# Designing a minibinder against a DUF2147 domain-containing protein

How can a binder cover exposed hydrophobic side chains when charged groups lie close by? Burying nonpolar surface is favorable, but taking water away from a charge or a backbone amide costs energy. This site on a DUF2147 domain-containing protein from the Sinorhizobium/Ensifer group posed that problem, mixing methionine, leucine and valines with lysines and acidic residues on a surface made mostly of strands.

Target sequence: MKIVIRRMMMATAVMLLTTGAAHADPIEGDFRTPKTGATAKVAACGASFCMTYTSGAFNGKQFAAFASTGNGKYSGKLIDFTNGGKEYTGKAEIAGSDIKVSGCVMGGLVCKDEIFKRL

The starting binder was a 70-residue minibinder with three helices and an acidic tail.

Starting sequence: PEKLTEEEFARLYDTDPERAAAILQEYKEIVRRNGGPYANTPDARRYRRYKAAIFAKMFGFGKSSDDDDQ

In silico complex, binder last:
């Protein structure tokens, strides 16, 4: 008479394989800002995505924090360090491998755009 | 609505940006009712000139924008 022993070994490997590095948001990466040529890093910072210069006069300074609003769009705050730290309402949009970053004033009545080229 | 020159509007933005925004929002609504922001009307032209004056004051981290009414 054979003993029927069911051994259920449930590995947690599925969770480990599917959730880590493969879920980087499309906005994340290293970019060149075209106005000054300074580089910037975009990375998750809590529930937001923070943008920090990685070269140029403001190296190490965080200049933006954005939250996803869906459909490859983001909104938040931008800081212009060359103009006394003036704050803009920020928007961003995925543009292929690049991102379009906008600074707006007066509640979005006037906006200016920049394409950050992915490095 | 208040009829400032382009220069007066730009100065108002520097000293009282909330009032400048209120004026521009008022013109936005007027032009929405009267052929849109690109109509060949005095109010639409003033609306566009006010936006361009503010755009020129912004630090240029962008070169092209769909919101640019110049």
């Amino acid at each position: 008479m054979k003993i029927v022993i069911r051994r259920m070994m449930m590995a947690t490997a599925v969770m480990l394989l599917t959730t880590g590095a493969a879920h980087a948001d499309p906005i994340e990466g290293d970019f060149r800002t075209p106005k000054t040529g300074a580089t910037a890093k975009v990375a998750a910072c809590g529930a937001s995505f923070c943008m920090t210069y990685t070269s140029g006069a403001f190296n190490g300074k965080q200049f933006a924090a954005f939250a996803s609003t869906g459909n490859g769009k983001y909104s938040g705050k931008l800081i212009d360090f060359t103009n006394g730290g003036k704050e803009y309402t920020g928007k961003a949009e995925i543009a292929g491998s690049d991102i379009k970053v906008s600074g707006c004033v007066m509640g979005g009545l006037v906006c200016k755009d920049e394409i950050f080229k992915r490095l | 609505p208040e009829k400032l020159t382009e220069e007066e509007f730009a100065r108002l933005y520097d000293t009282d940006p909330e009032r400048a925004a209120a004026i521009l929002q008022e013109y936005k609504e007027i032009v929405r009712r009267n052929g849109g922001p690109y109509a060949n009307t005095p109010d639409a032209r003033r609306y566009r000139r006010y936006k361009a004056a503010i755009f020129a004051k912004m630090f240029g981290f962008g070169k092209s924008s769909d919101d640019d009414d110049q």

The structures and binding outcomes described here were all predicted, with no experimental affinity measurements behind them. Each design was built from, and compared with, the current lead, which at first was the starting binder.

## 1. Positions 55 and 59

Changing phenylalanine 55 to tryptophan and phenylalanine 59 to aspartate, both in helix 3, left predicted binding about the same. Trp55 kept the packing and backbone hydrogen bond with target Lys112 but exchanged target Cys111 for Val110. Position 59 traded its backbone hydrogen bond to target Tyr88 for hydrogen bonds to target Lys35 and Asn83. Gains and losses apparently balanced, and the starting binder remained the current lead.

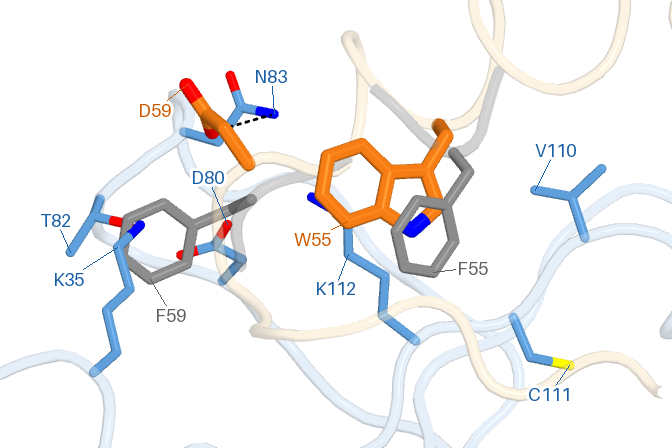
Binder substitutions to Trp55 and Asp59 near target Lys35, Asn83 and Lys112, with old side chains gray, new ones orange and target residues blue. Only one of the repeated predictions is pictured each time, with dashes for its possible hydrogen bonds; the text follows the consensus of the predictions, so the two can differ.

## 2. Positions 13, 64 and 65

The design with tyrosine 13 to arginine, serine 64 to alanine and serine 65 to aspartate was predicted to bind far worse. In helix 1, Tyr13 had hydrogen-bonded to target Lys86 and rested against Val105 and Met106, whereas the tail serines had no lasting contacts. No reliable pose emerged, so repulsion between Arg13 and target Lys86 was only a possible cause.

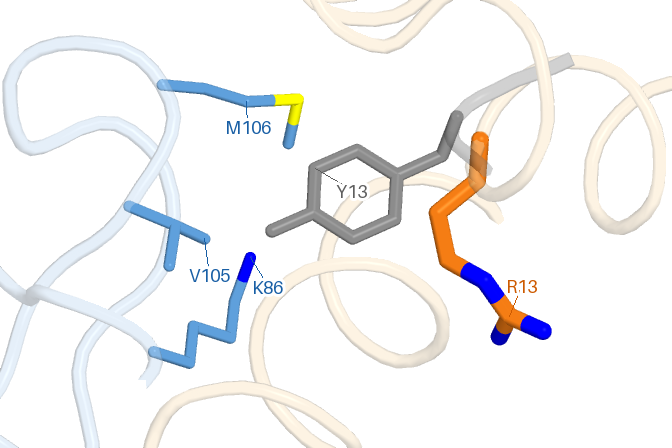
Tyrosine 13 to arginine, overlaid on the earlier pose beside target Lys86, Val105 and Met106.

## 3. Positions 20 and 59

Alanine 20 to tryptophan with phenylalanine 59 to serine made binding far less likely, by the model, which could not place the binder confidently. Ala20 in helix 2 had grazed target Met106, and the backbone of Phe59 had bonded to target Tyr88. Since position 59 had already accepted aspartate in another combination, crowding by Trp20 seemed the likelier explanation.

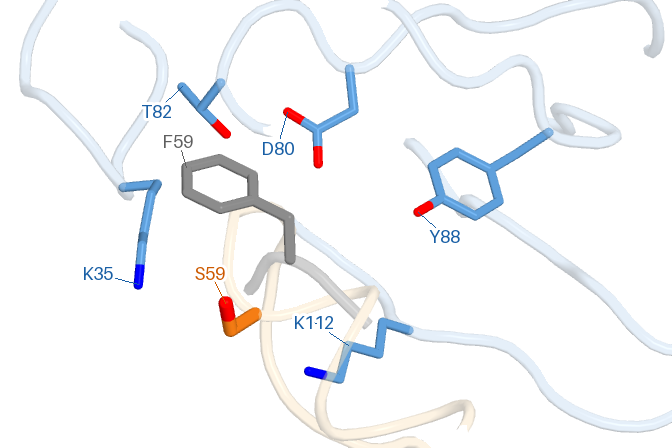
Phenylalanine 59 to serine, with target Lys35, Tyr88 and Lys112.

## 4. Positions 24, 25 and 64

Leucine 24 to phenylalanine, glutamine 25 to alanine and serine 64 to glycine gave a design inferior by the score. In helix 2, Leu24 had lain against target Met106 and Leu109, but Phe24 met Val110 instead. Ala25 still reached target Leu109, and position 64 stayed free. Binder Met58 also lost target Val110 and Cys111, suggesting that the ring disturbed nearby packing.

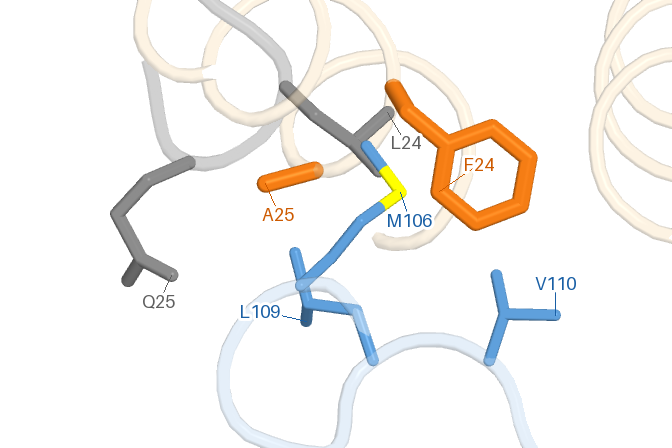
Binder substitutions to Phe24 and Ala25, with target Met106, Leu109 and Val110.

## 5. Positions 24 and 62

With leucine 24 to lysine and glycine 62 to glutamine, the binder was predicted to bind much more weakly. Its placement became uncertain. Gly62 in the tail had only brushed target Lys112 and Glu114, while Leu24 had covered target Met106 and Leu109. Putting a charge against those nonpolar side chains probably carried a desolvation cost.

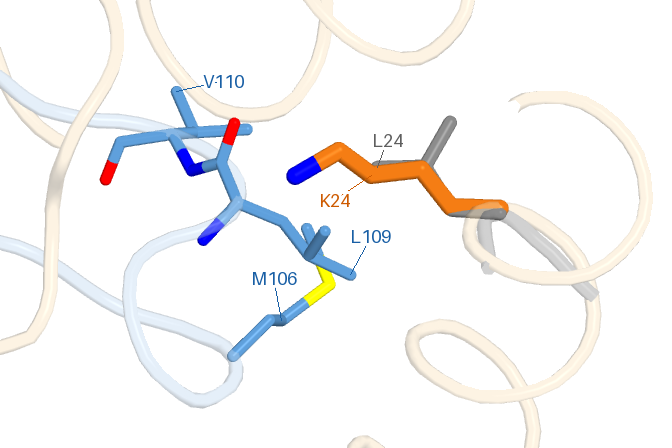
Leucine 24 to lysine, superimposed on the earlier pose with target Met106, Leu109 and Val110.

## 6. Positions 13, 25 and 28

Tyrosine 13 to isoleucine, glutamine 25 to methionine and lysine 28 to valine together worsened predicted binding. Ile13 could not hydrogen-bond to target Lys86 and scarcely reached Met106. Met25 retained target Leu109, while Val28 had no steady partner. The pose shifted and binder Leu24 also left target Met106, so poorer coverage of that methionine may have contributed.

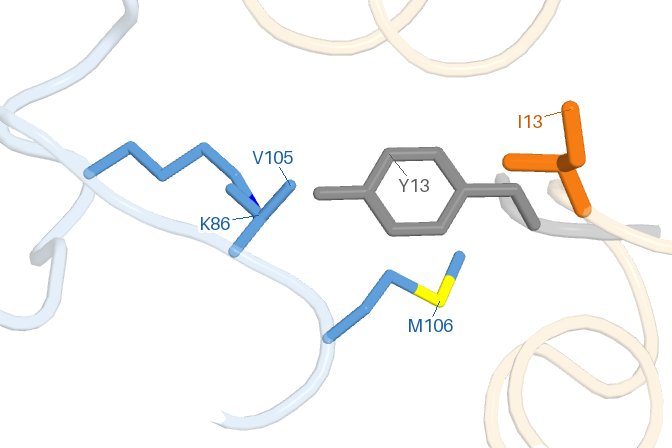
Tyrosine 13 to isoleucine, with target Lys86, Val105 and Met106.

## 7. Positions 20 and 51

The pairing of alanine 20 to tyrosine with lysine 51 to arginine was far inferior by the score. Lys51 in helix 3 had leaned on target Val110, but the new design had no dependable pose to compare. Arginine preserved the charge, and this repeated setback with a large ring at position 20 hinted at limited room near target Met106.

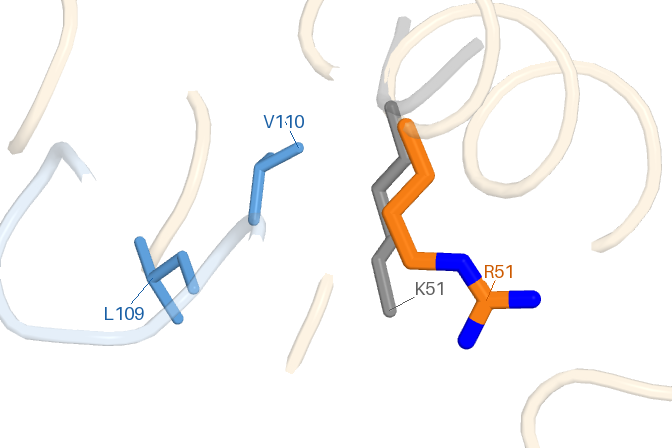
Lysine 51 to arginine, placed on the earlier pose beside target Leu109 and Val110.

## 8. Positions 21 and 62

Changing alanine 21 to glycine and glycine 62 to leucine made the design less likely to bind, by the model. No convincing pose was found. Glycine removed the methyl group that had touched target Met106 and may have loosened helix 2. Leucine also added nonpolar bulk where the tail had skimmed target Lys112 and Glu114. Either could have mattered.

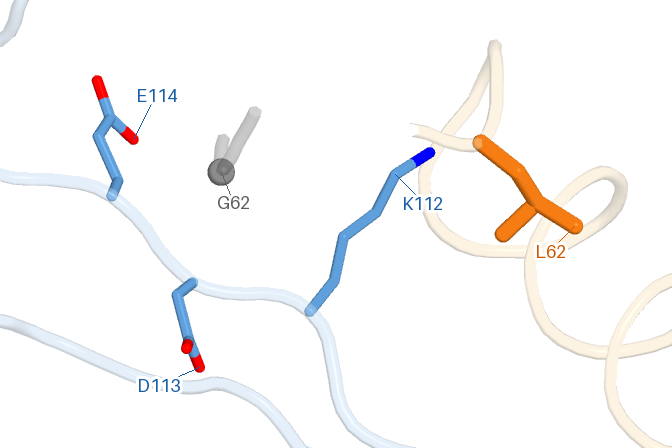
Glycine 62 to leucine, overlaid on the earlier pose with target Lys112, Asp113 and Glu114.

## 9. Positions 51 and 59

Lysine 51 to glutamine plus phenylalanine 59 to methionine led to weaker predicted binding. Gln51 kept target Val110 and added a hydrogen bond to the backbone of target Leu109. Met59, however, settled against target Asn83, and the backbone hydrogen bonds from binder positions 59 and 58 to target Tyr88 and Lys112, respectively, disappeared. Those losses may have outweighed the gain.

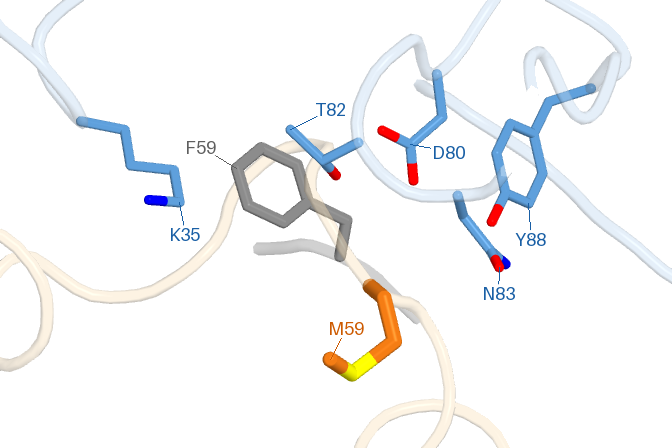
Phenylalanine 59 to methionine, with target Asn83 and Tyr88.

## 10. Positions 21 and 55

Alanine 21 to leucine and phenylalanine 55 to arginine produced a design about equal by the score. Leu21 still met target Met106. Arg55 lay along target Cys111 and Lys112 and hydrogen-bonded to the Cys111 backbone, its long chain perhaps standing in for the ring. Binder Gln25 and Met58 lost some packing, and neither substitution was carried forward.

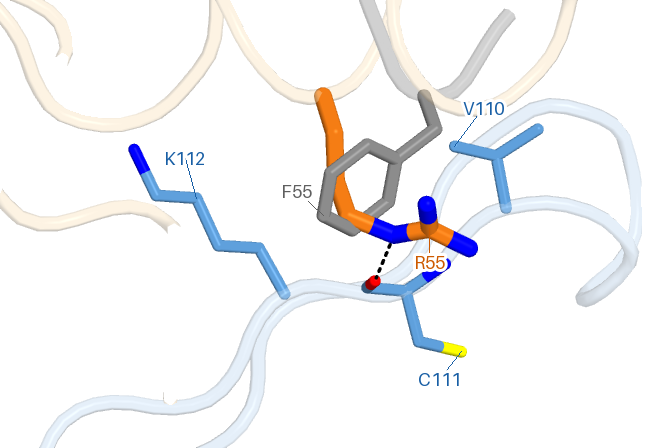
Phenylalanine 55 to arginine, with target Val110, Cys111 and Lys112.

## 11. Positions 51, 54 and 58

A design combining lysine 51 to valine, isoleucine 54 to glutamine and methionine 58 to glutamine was predicted to bind far worse. The original helix 3 residues had all converged on target Val110, with Ile54 also covering target Met106 and Met58 reaching target Val105, Cys111 and Lys112. The new pose was unresolved. Making the middle of this face polar plausibly undermined its packing.

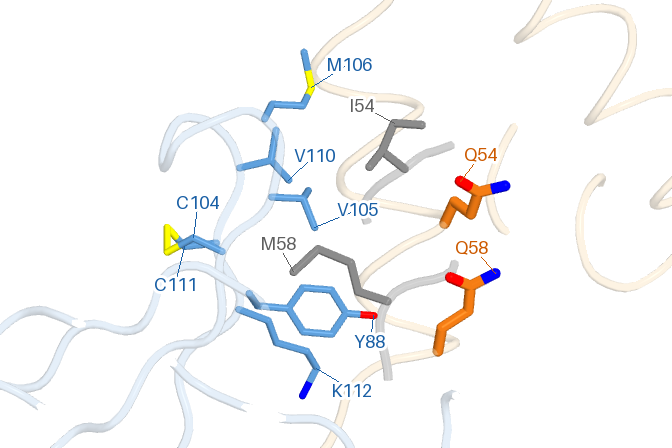
Binder substitutions to Gln54 and Gln58, with target Val105, Met106, Val110 and Lys112.

## 12. Positions 54 and 60

After isoleucine 54 to tryptophan and glycine 60 to glutamate, binding was much less likely, by the model. Ile54 had fitted against target Met106 and Val110, where tryptophan may have been too large. Gly60, just past helix 3 and lightly touching target Lys35, may have supplied needed flexibility. Without a trustworthy pose, both ideas remained conjecture.

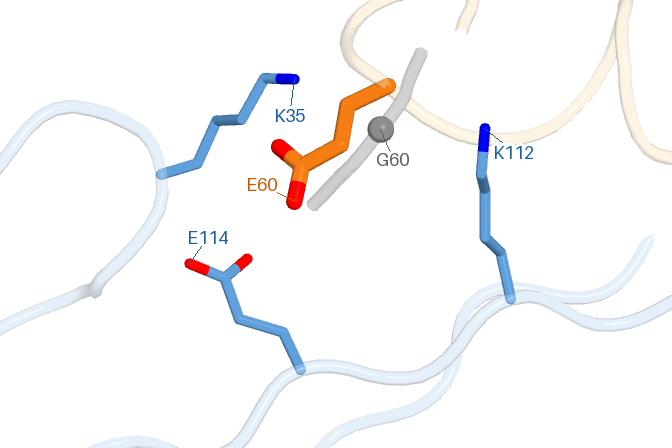
Glycine 60 to glutamate, superimposed on the earlier pose with target Lys35, Lys112 and Glu114.

## 13. Positions 38 and 58

With tyrosine 38 to lysine and methionine 58 to glutamate, the design was predicted to bind far more tightly and became the current lead. Glu58 kept target Val105, gave up methionine's contacts with target Val110, Cys111 and Lys112, and formed a salt bridge with target Lys86. As the pose shifted, binder Phe55 reached target Val110 and binder Phe59 reached target Cys111.

The likely lesson was that a charge could enter the edge of a hydrophobic patch if it found a partner and its neighbors covered the vacated surface. Loop position 38 had no steady target contact before or after, although its contribution was not tested separately.

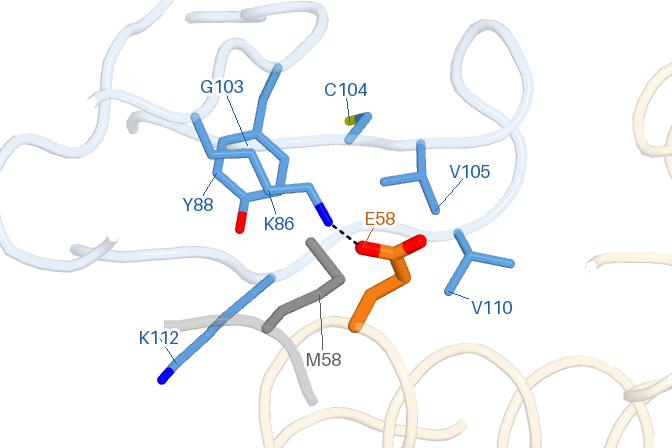
Methionine 58 to glutamate, with target Lys86, Tyr88, Val105 and Val110.

## 14. Positions 9, 51 and 55

Phenylalanine 9 to tyrosine, lysine 51 to isoleucine and phenylalanine 55 to tyrosine were together inferior to the current lead by the score. In helix 1, Phe9 had rested on target Met106, which Tyr9 hardly reached in the shifted pose. Ile51 retained target Val110, and Tyr55 replaced packing against target Cys111 with a hydrogen bond to its backbone. Looser coverage of target Met106 was again a possible cause.

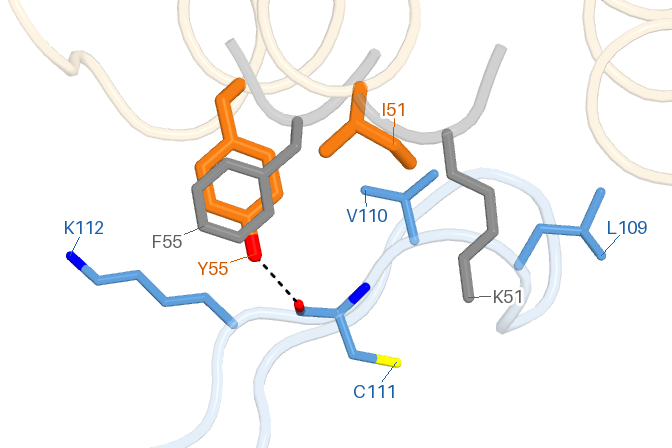
Binder substitutions to Ile51 and Tyr55, with target Leu109, Val110, Cys111 and Lys112.

## 15. Positions 55 and 61

Phenylalanine 55 to tyrosine, now with phenylalanine 61 to lysine, gave a design predicted to bind better, which became the current lead. Tyr55 preserved the packing against target Val110, Cys111 and Lys112, while loop position 61 stayed out of steady contact. Binder Ser64 gained a hydrogen bond to the backbone of target Cys111, perhaps reflecting a repositioned tail. Tyr55 had appeared in designs with opposite outcomes, so its companions evidently mattered.

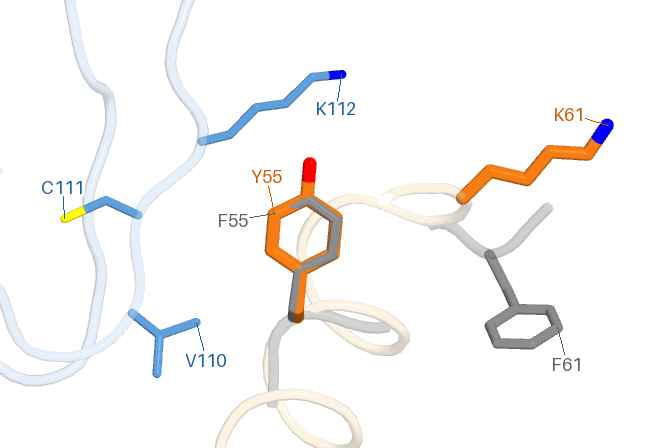
Binder substitutions to Tyr55 and Lys61, with target Val110, Cys111 and Lys112.

## 16. Positions 21 and 54

Changing alanine 21 to serine and isoleucine 54 to alanine weakened predicted binding. Ser21 still touched target Met106, but Ala54 lost that residue and kept only target Val110. New contacts between binder Glu58 and target Tyr88 did not compensate, probably because the hydrophobic enclosure around target Met106 had become thinner and more polar.

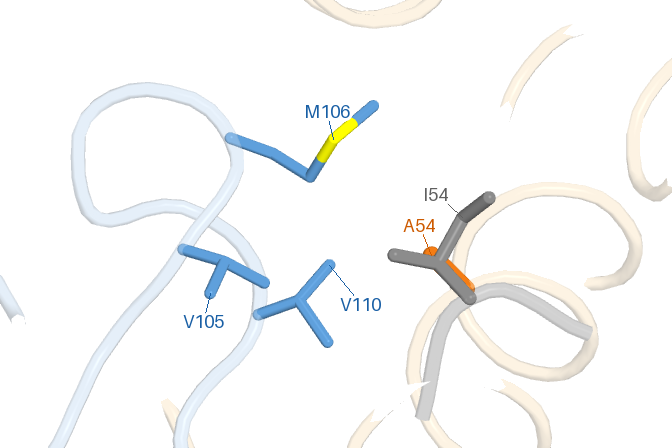
Isoleucine 54 to alanine, with target Val105, Met106 and Val110.

## 17. Positions 5, 30 and 64

The design with threonine 5 to serine, isoleucine 30 to leucine and serine 64 to proline was superior by the score and became the current lead. Positions 5, near the amino terminus, and 30, in helix 2, made no lasting target contacts. Pro64 lost serine's hydrogen bond to target Cys111, but binder Ser65 now packed against that cysteine. Binder Asp67 formed a salt bridge with target Lys100, despite also approaching the like-charged target Glu93. Proline's restricted backbone may have steered the tail onto the target.

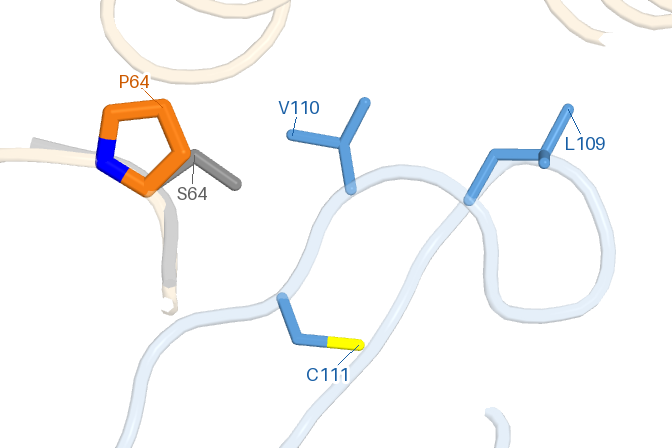
Serine 64 to proline, with target Leu109, Val110 and Cys111.

## 18. Positions 25 and 59

Glutamine 25 to phenylalanine with phenylalanine 59 to aspartate made predicted binding far worse. The binder adopted a different pose, in which position 25 left target Leu109 for Val105, Val110, Cys111 and Lys112. Asp59 lost the ring's contacts with target Tyr88, Cys111 and Lys112. Aspartate had been tolerated in design 1, so the cost may have come from Phe25, or from the packing role Phe59 had since acquired.

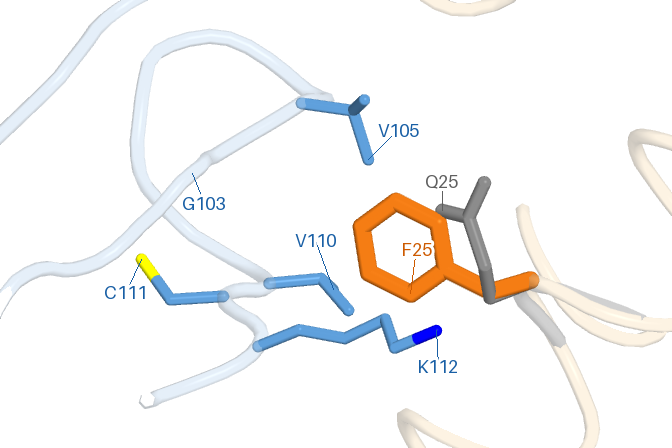
Glutamine 25 to phenylalanine, with the old binder overlaid on the new pose near target Val105, Val110, Cys111 and Lys112.

## 19. Positions 21, 24 and 55

Alanine 21 to threonine, leucine 24 to tyrosine and tyrosine 55 to phenylalanine left the design about as likely to bind, by the model. Thr21 kept target Met106, and Tyr24 added target Val110 to Met106 and Leu109. Phe55 lost target Cys111, while binder Phe59 packed more widely. The hydrophobic patch apparently stayed well covered, and the current lead was retained.

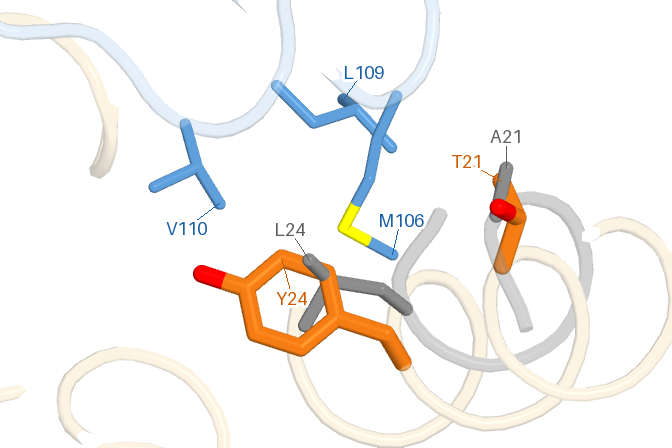
Binder substitutions to Thr21 and Tyr24, with target Met106, Leu109 and Val110.

## What this target wants from a binder

Design 17 was the best overall, predicted to bind far better than the start and with a confidently modelled interface. It carried Ser5, Leu30, Lys38, Tyr55, Glu58, Lys61 and Pro64.

Final sequence: PEKLSEEEFARLYDTDPERAAAILQEYKELVRRNGGPKANTPDARRYRRYKAAIYAKEFGKGKPSDDDDQ

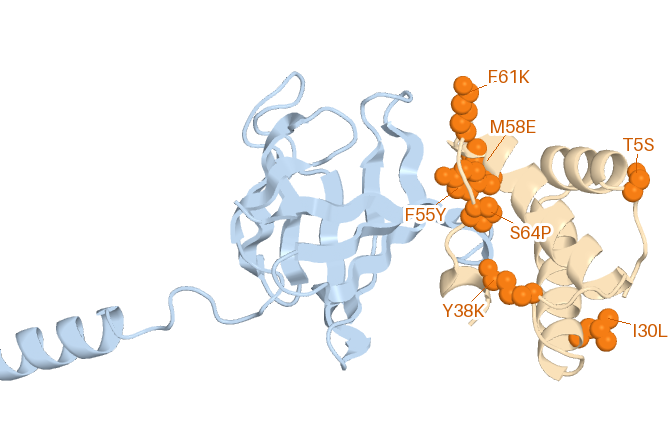
The final complex, with the target pale blue, the binder pale orange and side chains that differ from the start as orange spheres.

The predictions favored a close, largely nonpolar cover over target Met106, Leu109 and Val110, supplied by binder Tyr13, Ala21, Leu24 and Ile54 and flanked by Gln25 and Lys51. Position 21 accepted leucine or threonine, and position 55 accepted aromatic rings or arginine lying along target Lys112. In the final pose, the ring of binder Phe59 covered target Tyr88, Cys111 and Lys112.

Around that center, the predictions favored acidic partners for the target's lysines: binder Glu58 for target Lys86, and binder Asp67 for target Lys100, on a tail whose Ser65 and Asp68 hydrogen-bonded to the backbone of target Cys111. They disfavored designs with large rings at position 20, arginine or isoleucine at 13, lysine at 24, or a polar, tiny or oversized replacement for Ile54. Because the substitutions always came in groups, each of these preferences remained an inference.